# A minibinder interface on a folate pathway enzyme

The target was 2-amino-4-hydroxy-6-hydroxymethyldihydropteridine diphosphokinase from Gammaproteobacteria, an enzyme of folate biosynthesis. The site was a largely helical surface with adjoining loops, where nonpolar side chains lay among charged and polar ones.

Target sequence, possibly a single domain of the protein: MKEELARVIKVVVGIGSNIDPDKNIALALDALDMHFQDLRLSPVYESEAIGFAGDAFINLVAAFHTEEPVGAVQRTLKQIEASSGRTGLESKHSGRTLDIDILTYGDVVGEVEGISLPRGEITENAYVLLPLAELEPNERHPALNVSYAELWEKYDRTQQLHRVAFSWRDRTF

Starting binder, 80 residues: RRHRERREEFQEIAEELQGMDEDELREEYRAFRRRRRERRGDGDPFSIFFEDDDEIFERWLFLMRVAYLLLLDLRARAAQ

A model of the two together, with the target as the first chain:
Amino acid sequence: MKEELARVIKVVVGIGSNIDPDKNIALALDALDMHFQDLRLSPVYESEAIGFAGDAFINLVAAFHTEEPVGAVQRTLKQIEASSGRTGLESKHSGRTLDIDILTYGDVVGEVEGISLPRGEITENAYVLLPLAELEPNERHPALNVSYAELWEKYDRTQQLHRVAFSWRDRTF
Amino acid sequence: RRHRERREEFQEIAEELQGMDEDELREEYRAFRRRRRERRGDGDPFSIFFEDDDEIFERWLFLMRVAYLLLLDLRARAAQ
């Protein structure tokens, strides 16, 4: 008989939206809470619009636990994204109703099921690193083995971000 | 596991909703809210009947859509 132990893996995702972000982020959080365990949320940030026409992006980082392999997690996130996009078929706007990207899946480093882990945006984009460092200051980047707080301390902070008030159910951020 | 039971409950409800028109969906939504208010737990965050009932309904529909698509994916994987 095969000896099996259920493994609970911590997953960290980046969440973003620039179309109705208060609504679309709340939808994402509802779906993540329905499907995954122990949902924890960072503060929420607004970045200034890039260029002259775009709406500001709203970003946060979320952590949760799962027993599912990373491919199943990815499929769930893609279904959540796709479901948010179908309510605005009439709109020709080029914005993003919802982006949810896996940043880390446990300590995995490398490509697994077509997913590159940890995600490069962690060290490339302030709108990922800042909320991640606030949610998980003492966690270490799996490849660099440096805490997110330390990575943020050394980050070149030319991108402008503002913390914004956000409410979801009985939580205020 | 309460999160697994919650997930399975939503998937069962979502499957029953397929093919319904908006009036039927609003009736099912109201039935869902009544069951939630009758169960012990958090207070009913949807008790504000003056405001945002359409917004709450849209959020419920979104959850049911996600739950249904995940149920279909689960069944497709199980058939292989």
């Amino acid at each position: 008989m095969k000896e099996e132990l259920a493994r609970v893996i911590k997953v960290v995702v980046g969440i973003g939206s620039n179309i109705d972000p208060d609504k679309n982020i709340a939808l994402a959080l509802d779906a993540l809470d329905m499907h995954f365990q122990d949902l924890r949320l960072s503060p929420v940030y607004e970045s200034e619009a890039i260029g002259f026409a775009g709406d500001a992006f709203i970003n946060l980082v979320a952590a949760f636990h799962t027993e599912e392999p990373v491919g199943a997690v990815q499929r769930t996130l893609k279904q959540i994204e796709a479901s948010s996009g179908r309510t605005g078929l009439e709109s020709k706007h080029s914005g993003r109703t919802l982006d949810i990207d896996i940043l880390t899946y446990g300590d995995v480093v490398g490509e697994v099921e077509g997913i590159s882990l940890p995600r490069g945006e962690i060290t490339e984009n302030a709108y990922v690193l800042l909320p991640l460092a606030e949610l998980e200051p003492n966690e270490r980047h799996p490849a660099l083995n440096v805490s997110y707080a330390e990575l943020w301390e050394k980050y070149d902070r030319t991108q402008q971000l503002h913390r914004v008030a956000f409410s979801w159910r009985d939580r205020t951020f | 596991r309460r999160h697994r039971e919650r997930r399975e409950e939503f998937q069962e409800i979502a499957e029953e909703l397929q093919g319904m028109d908006e009036d039927e969906l609003r009736e099912e939504y109201r039935a869902f809210r009544r069951r939630r208010r009758e169960r012990r737990g958090d207070g009913d965050p949807f008790s504000i009947f003056f405001e945002d009932d359409d917004e709450i309904f849209e959020r419920w529909l979104f959850l049911m859509r996600v739950a249904y698509l995940l149920l279909l994916d689960l069944r497709a994987r199980a058939a292989q």

At the start, binder helices 1 and 3 met over target M34 and H35, and helix 3 also reached the target stretch from R75 to R86. In each round, a script mutated the current lead, meaning the best design up to that point. All structures and binding effects were computed, not measured, and may be mistaken.

## Helix 3 and its neighbor, helix 1

Round 1 tested D73→R, replacing a binder aspartate that formed a salt bridge with target R75. The mutation was predicted to weaken binding greatly, and the starting design remained the current lead. The variant could not be placed reliably on the target, probably because an attraction had become a repulsion between arginines.

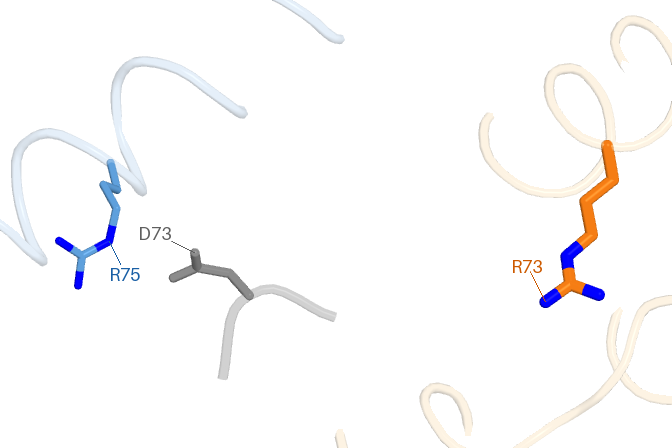
D73→R is laid onto the earlier pose beside target R75, with the old side chain gray, the new one orange and the target residue blue. Throughout, dashed lines are the polar contacts of just the one model drawn; the text follows the consensus of the predictions, so the two can differ.

Round 2 combined R65→W/V66→Y. Binder R65 had rested against target S83 and the like-charged R86, while binder V66 touched target M34 and I80. The calculation strongly disfavored the pair, which was dropped. No dependable binding mode emerged. The aromatic rings may have been too bulky for this helix face, though neither was tested alone.

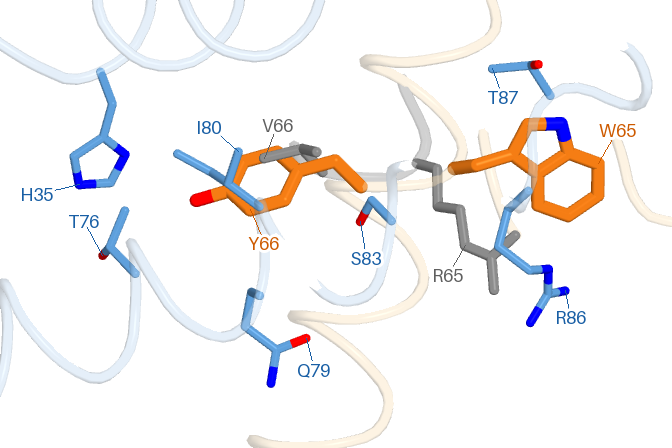
R65→W/V66→Y is shown with target H35, T76, Q79, I80, S83, R86 and T87.

In round 3, F62→Q/R77→Q replaced a binder ring lying against target L27, S83 and S84, and an arginine lying against target R75. This was predicted to strengthen binding, and the variant became the current lead. Binder Q62 touched target T87, and binder Q77 kept the contact with target R75. Elsewhere, binder F46 gained contact with target M34 and R169, while binder R59 lost its contact with target L27. Relief of charge repulsion at position 77 was a plausible reason, but either mutation could have contributed.

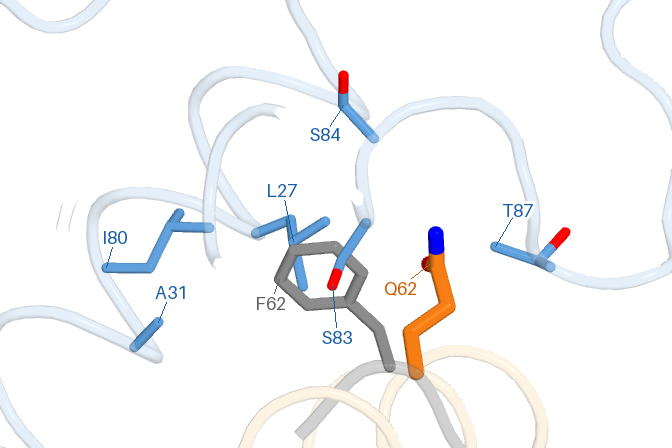
F62→Q is shown among target L27, A31, I80, S83, S84 and T87.

Round 4 introduced H3→Q/Q62→T/V66→N. Binder H3 had hydrogen-bonded to target Q37, binder Q62 had touched target T87, and binder V66 had grazed target L27, A31, M34, I80 and S83. Predicted binding fell sharply, so the set was discarded. Its position on the target was uncertain. Possible costs included a polar asparagine facing a mostly nonpolar patch, and the modest helix-forming tendency of both threonine and asparagine.

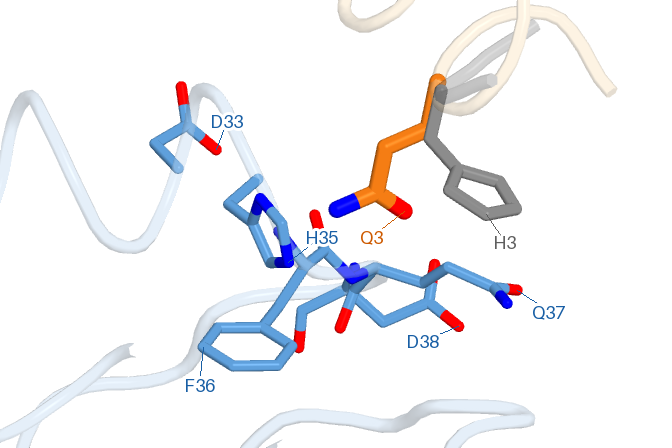
H3→Q is laid onto the earlier pose near target D33, H35, F36, Q37 and D38.

Round 5 changed the middle of helix 3 with A67→D/L69→D/L70→V. Binder A67 had sat against target M34, binder L69 had brushed target Q79 and S83, and binder L70 had met target H35, T76 and Q79. The combination was heavily disfavored by the calculation and was not kept. No well-defined complex resulted. Burying an aspartate against methionine would be costly, and valine may have lacked leucine's reach, but these effects were not separated.

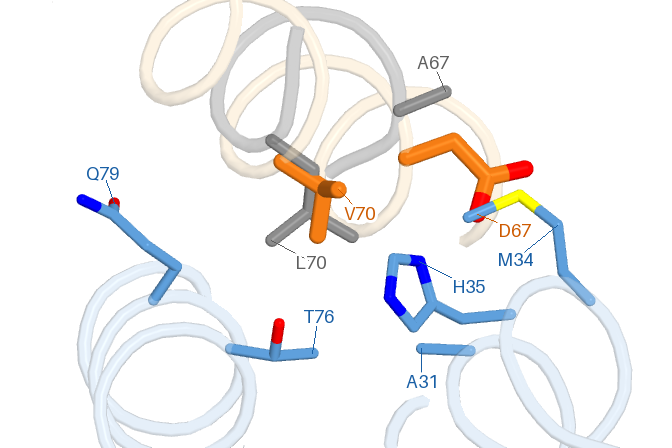
A67→D/L70→V is laid onto the earlier pose with target A31, M34, H35, T76 and Q79.

Round 6 paired R7→L/Q77→R. Binder R7 had lain along target H35 and hydrogen-bonded to its backbone, and binder Q77 had touched target R75. The calculation predicted much weaker binding, leaving the current lead unchanged. With no trustworthy placement to inspect, the likely costs were the removal of a hydrogen-bond donor and the return of a positive charge beside target R75.

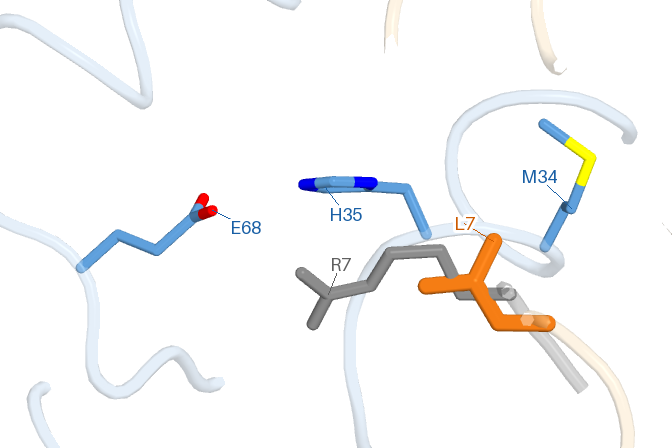
R7→L is shown with target M34, H35 and E68.

In round 7 the mutations were R6→F/R65→H/L70→F. Binder R6 had engaged target D33 through a salt bridge and a hydrogen bond to its backbone. Binder R65 had stood near target R86, and binder L70 against target H35, T76 and Q79. The calculation strongly disfavored this set, and it was dropped. The binding geometry was unresolved. Phenylalanine could not supply the polar bonds at position 6 and may have fitted poorly at 70, perhaps outweighing any charge relief at 65.

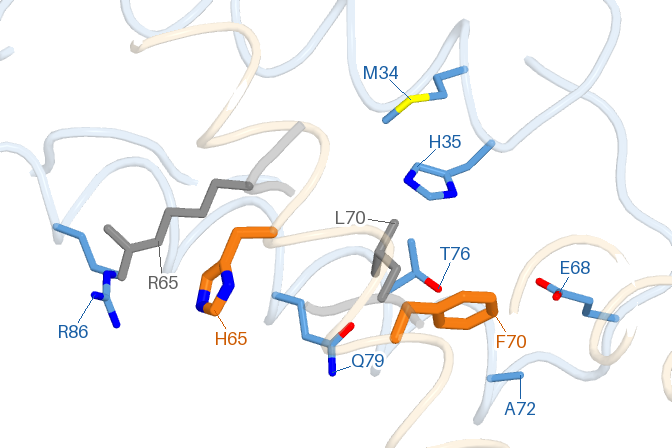
R65→H/L70→F is shown with target M34, H35, E68, A72, T76, Q79 and R86.

Round 8 tried R7→E/D73→E, altering the binder arginine bonded to target H35 and the aspartate paired with target R75. A large loss of binding was predicted, and neither mutation was retained. The model found no convincing arrangement. Reversing the charge at position 7 may have repelled nearby target E68, while the longer acid at 73 may have upset the salt bridge geometry.

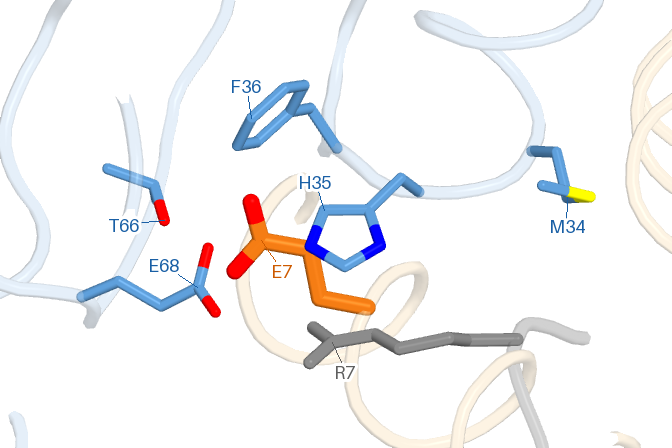
R7→E is laid onto the earlier pose near target M34, H35, F36, T66 and E68.

## The binder loop and position 62

Round 9 made I13→E/I48→Y/F49→P. Neither binder isoleucine, I13 in helix 1 or I48 in the loop, had a persistent target contact, and binder F49 only skimmed target D30. The calculation favored the variant, and all three mutations entered the current lead.

Binder Y48 now hydrogen-bonded to target D30 and lay against target W168 and R169. Binder P49 touched target D170, whose backbone bonded to that of binder S47. Hydrogen bonds also appeared from binder R7 to target H35 and from binder Q62 to the backbone of target S83. In exchange, binder F46 left target M34 and R169, and binder R59 lost its salt bridge to target D30. Tyrosine plausibly supplied both a flat contact surface and a hydroxyl, with proline stiffening the loop, though no mutation could be credited individually.

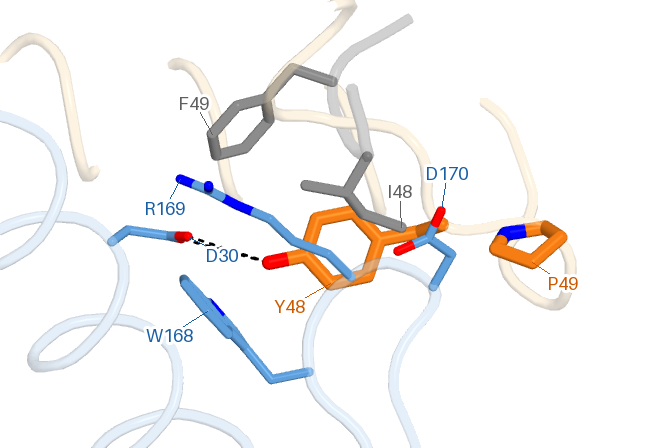
I48→Y/F49→P is shown with target D30, W168, R169 and D170, with the old binder laid onto the new pose.

Round 10, Q62→N, shortened a binder side chain that touched target L27 and bonded to the backbone of target S83. This was predicted to weaken binding, so glutamine stayed. Asparagine made only glancing contact with target L27 and lacked the hydrogen bond. Since both residues carry an amide, the difference probably came down to reach.

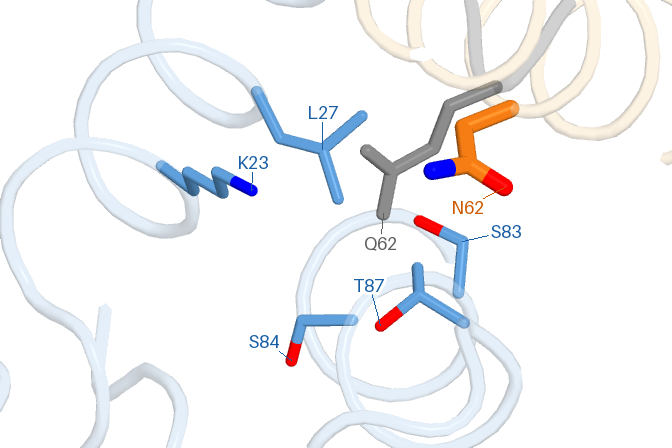
Q62→N is shown with target K23, L27, S83, S84 and T87.

Round 11 combined Y48→F/Q62→F/Q77→R. Binder Y48 had engaged target D30, W168 and R169, binder Q62 had met target L27 and S83, and binder Q77 had touched target R75. The set was strongly disfavored by the calculation and was discarded. Binder F48 retained only target R169, binder F62 lay against target L27, S83 and S84 without a hydrogen bond, and binder R77 put like charge beside target R75. Helix 1 contacts also shifted, with binder R7 losing a salt bridge to target E68. Lost polar bonds and renewed repulsion could both have contributed.

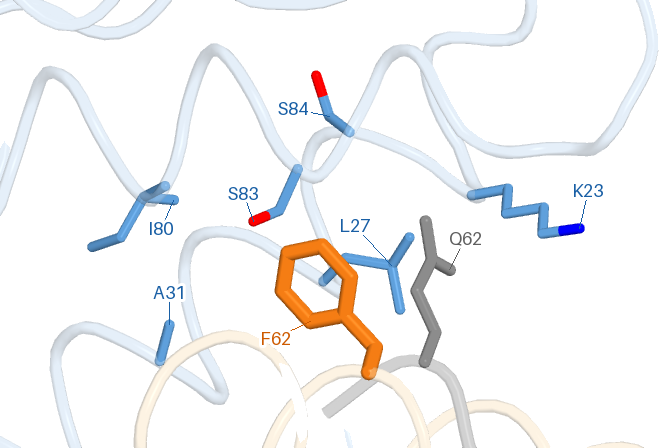
Q62→F is shown among target K23, L27, A31, I80, S83 and S84.

Round 12 tested S47→K, at a binder residue whose backbone hydrogen-bonded to that of target D170. Stronger binding was predicted, and the lysine joined the current lead. It preserved the backbone bond and also rested against target D170, although binder R65 now sat close to the like-charged target R86. The added contact and a positive charge near an acid probably helped, even without a steady salt bridge.

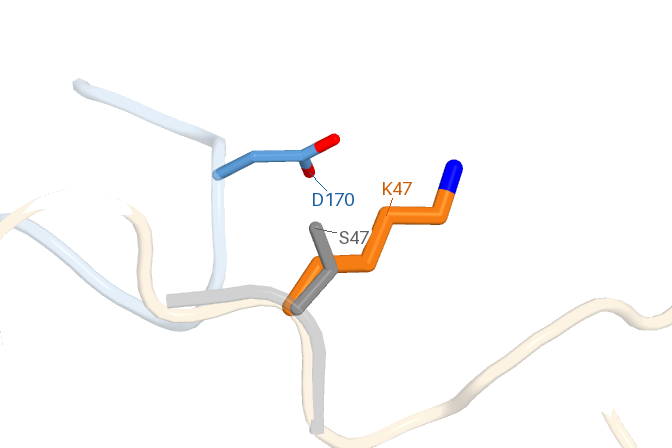
S47→K is shown beside target D170.

In round 13, P49→W replaced the binder proline that lay against target D170. The mutation was predicted to weaken binding substantially and was not kept. Tryptophan scarcely reached target R169, and hydrogen bonds disappeared along the loop: binder P45 to target R169, binder K47 to target D170, and binder Y48 to target D30. Binder H3 gained one to target Q37. The spread of the losses suggested that the compact, rigid proline had held its neighbors in position.

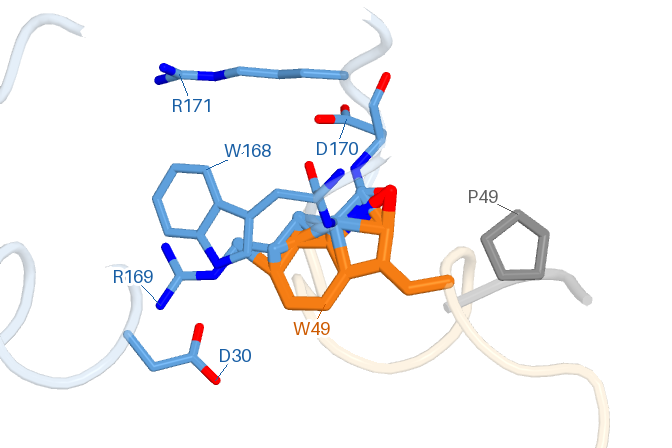
P49→W is shown with target D30, W168, R169, D170 and R171, with the old binder laid onto the new pose.

## Across the helical face and its surroundings

Round 14 paired E58→D/L70→I. Binder E58 had no lasting target contact in the current lead, whereas binder L70 touched target H35, T76 and Q79. The calculation disfavored the pair by a wide margin, and it was dropped. Isoleucine reached only target T76. Binder R7 lost its salt bridge to target E68 and binder Y48 a hydrogen bond to target W168, although binder K47 gained a salt bridge to target D170. Isoleucine's branching near the backbone may have fitted poorly, but a cost from position 58 could not be excluded.

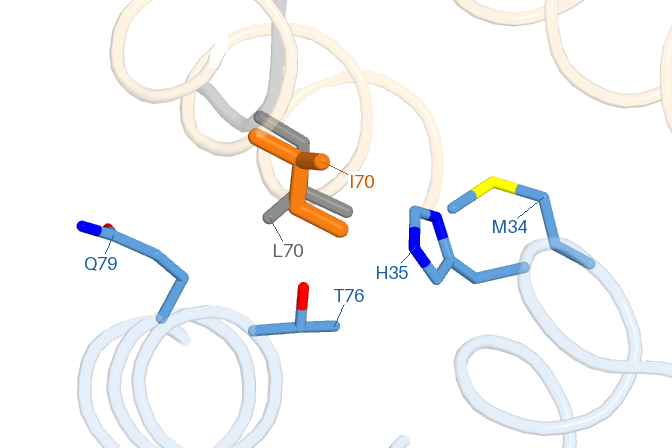
L70→I is shown with target M34, H35, T76 and Q79.

Round 15 introduced R7→N/Y48→Q/R65→M. Binder R7 had bonded to target H35 and E68, binder Y48 had bonded to target D30 and W168 while touching target R169, and binder R65 had been near target R86. Binding was predicted to be far weaker, so the current lead stood. The variant had no reliable docking geometry. Shortening position 7 and removing the ring at 48 may have loosened separate parts of the interface at once.

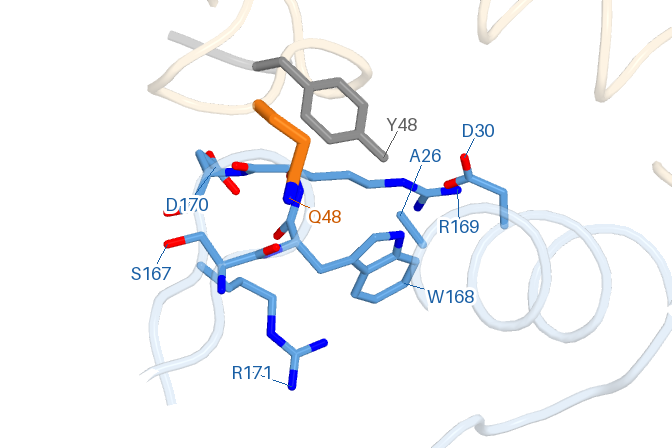
Y48→Q is laid onto the earlier pose near target A26, D30, W168, R169 and D170.

Round 16 tried A67→M/D73→W, replacing the binder alanine against target M34 and the aspartate paired with target R75. The variant was heavily disfavored by the calculation and set aside. Each new side chain touched the same partner as before, but the salt bridge was gone, and binder Q77 lost contact with target R75. The binder loop gained contacts with target M34 and D170. Losing the charge pair was a likely cost, consistent with round 1, and methionine may have added crowding.

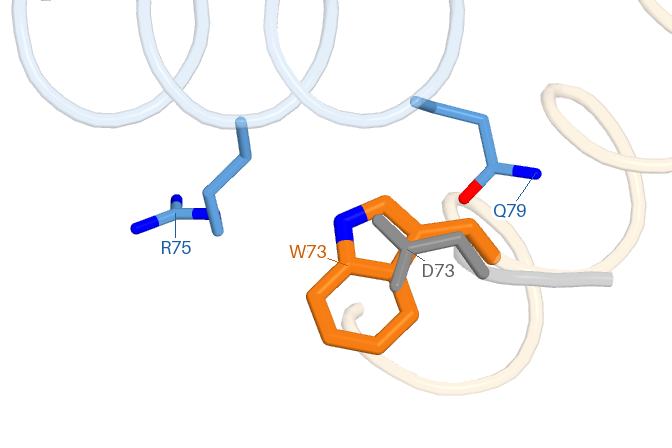
D73→W is shown with target R75 and Q79.

Round 17 made E16→R/Y29→A/L74→Q, one mutation in each binder helix, at positions with no sustained target contact. The calculation predicted a large drop in binding, and none was kept. The new residues also stayed clear of the target. Even so, binder R7 and Y48 lost hydrogen bonds to target H35 and W168 respectively, and binder P49 left target D170. Direct contacts at the mutated positions did not explain this; the binder's own fold may have been disturbed.

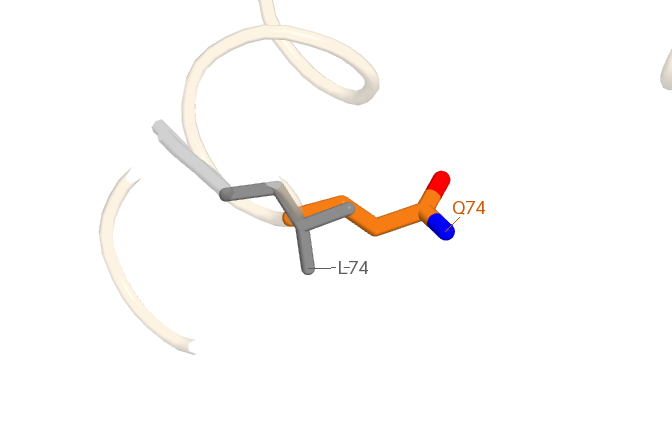
L74→Q is shown with no target residue close enough to be drawn.

## The interface as a whole

The best design was the lead from round 12. It carried I13→E/S47→K/I48→Y/F49→P/F62→Q/R77→Q, was strongly favored over the start by the calculation, and had a confidently predicted interface.

Final sequence: RRHRERREEFQEEAEELQGMDEDELREEYRAFRRRRRERRGDGDPFKYPFEDDDEIFERWLQLMRVAYLLLLDLRAQAAQ

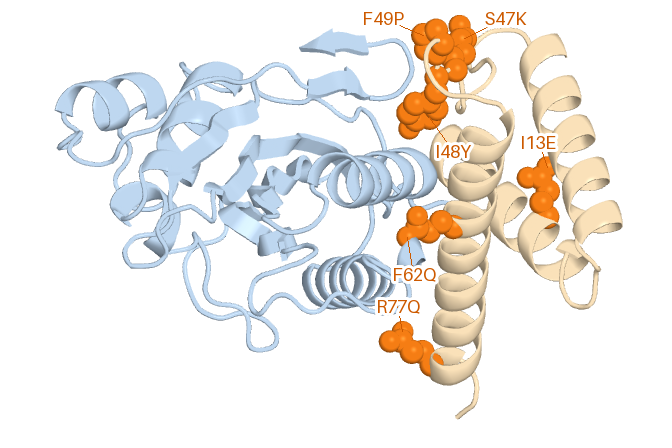
The whole final complex is shown with the target pale blue, the binder pale orange and the side chains that differ from the start as orange spheres.

The predictions favored a nonpolar center, with binder F10, L63 and a small A67 around target M34, and leucine at 70 against target H35, T76 and Q79. Around it they favored polar side chains of suitable length and charge. These were arginines at binder 6 and 7 for target D33, H35 and E68, glutamine at binder 62 for the backbone of target S83, and aspartate at binder 73 with a neutral glutamine at 77 for target R75. In the binder loop, lysine at 47, tyrosine at 48 and proline at 49 suited target D30 and W168 to D170.

The clearest things to avoid, each disfavored as a single mutation, were arginine at binder 73, a shorter amide at 62 and tryptophan in place of proline at 49. Combined mutations argued more tentatively against bulky or polar residues at 66 and 67, substitutes for binder R7, Y48 or L70, and positive charge at 77. The predictions also favored caution at positions that did not touch the target, since these may support the ones that do.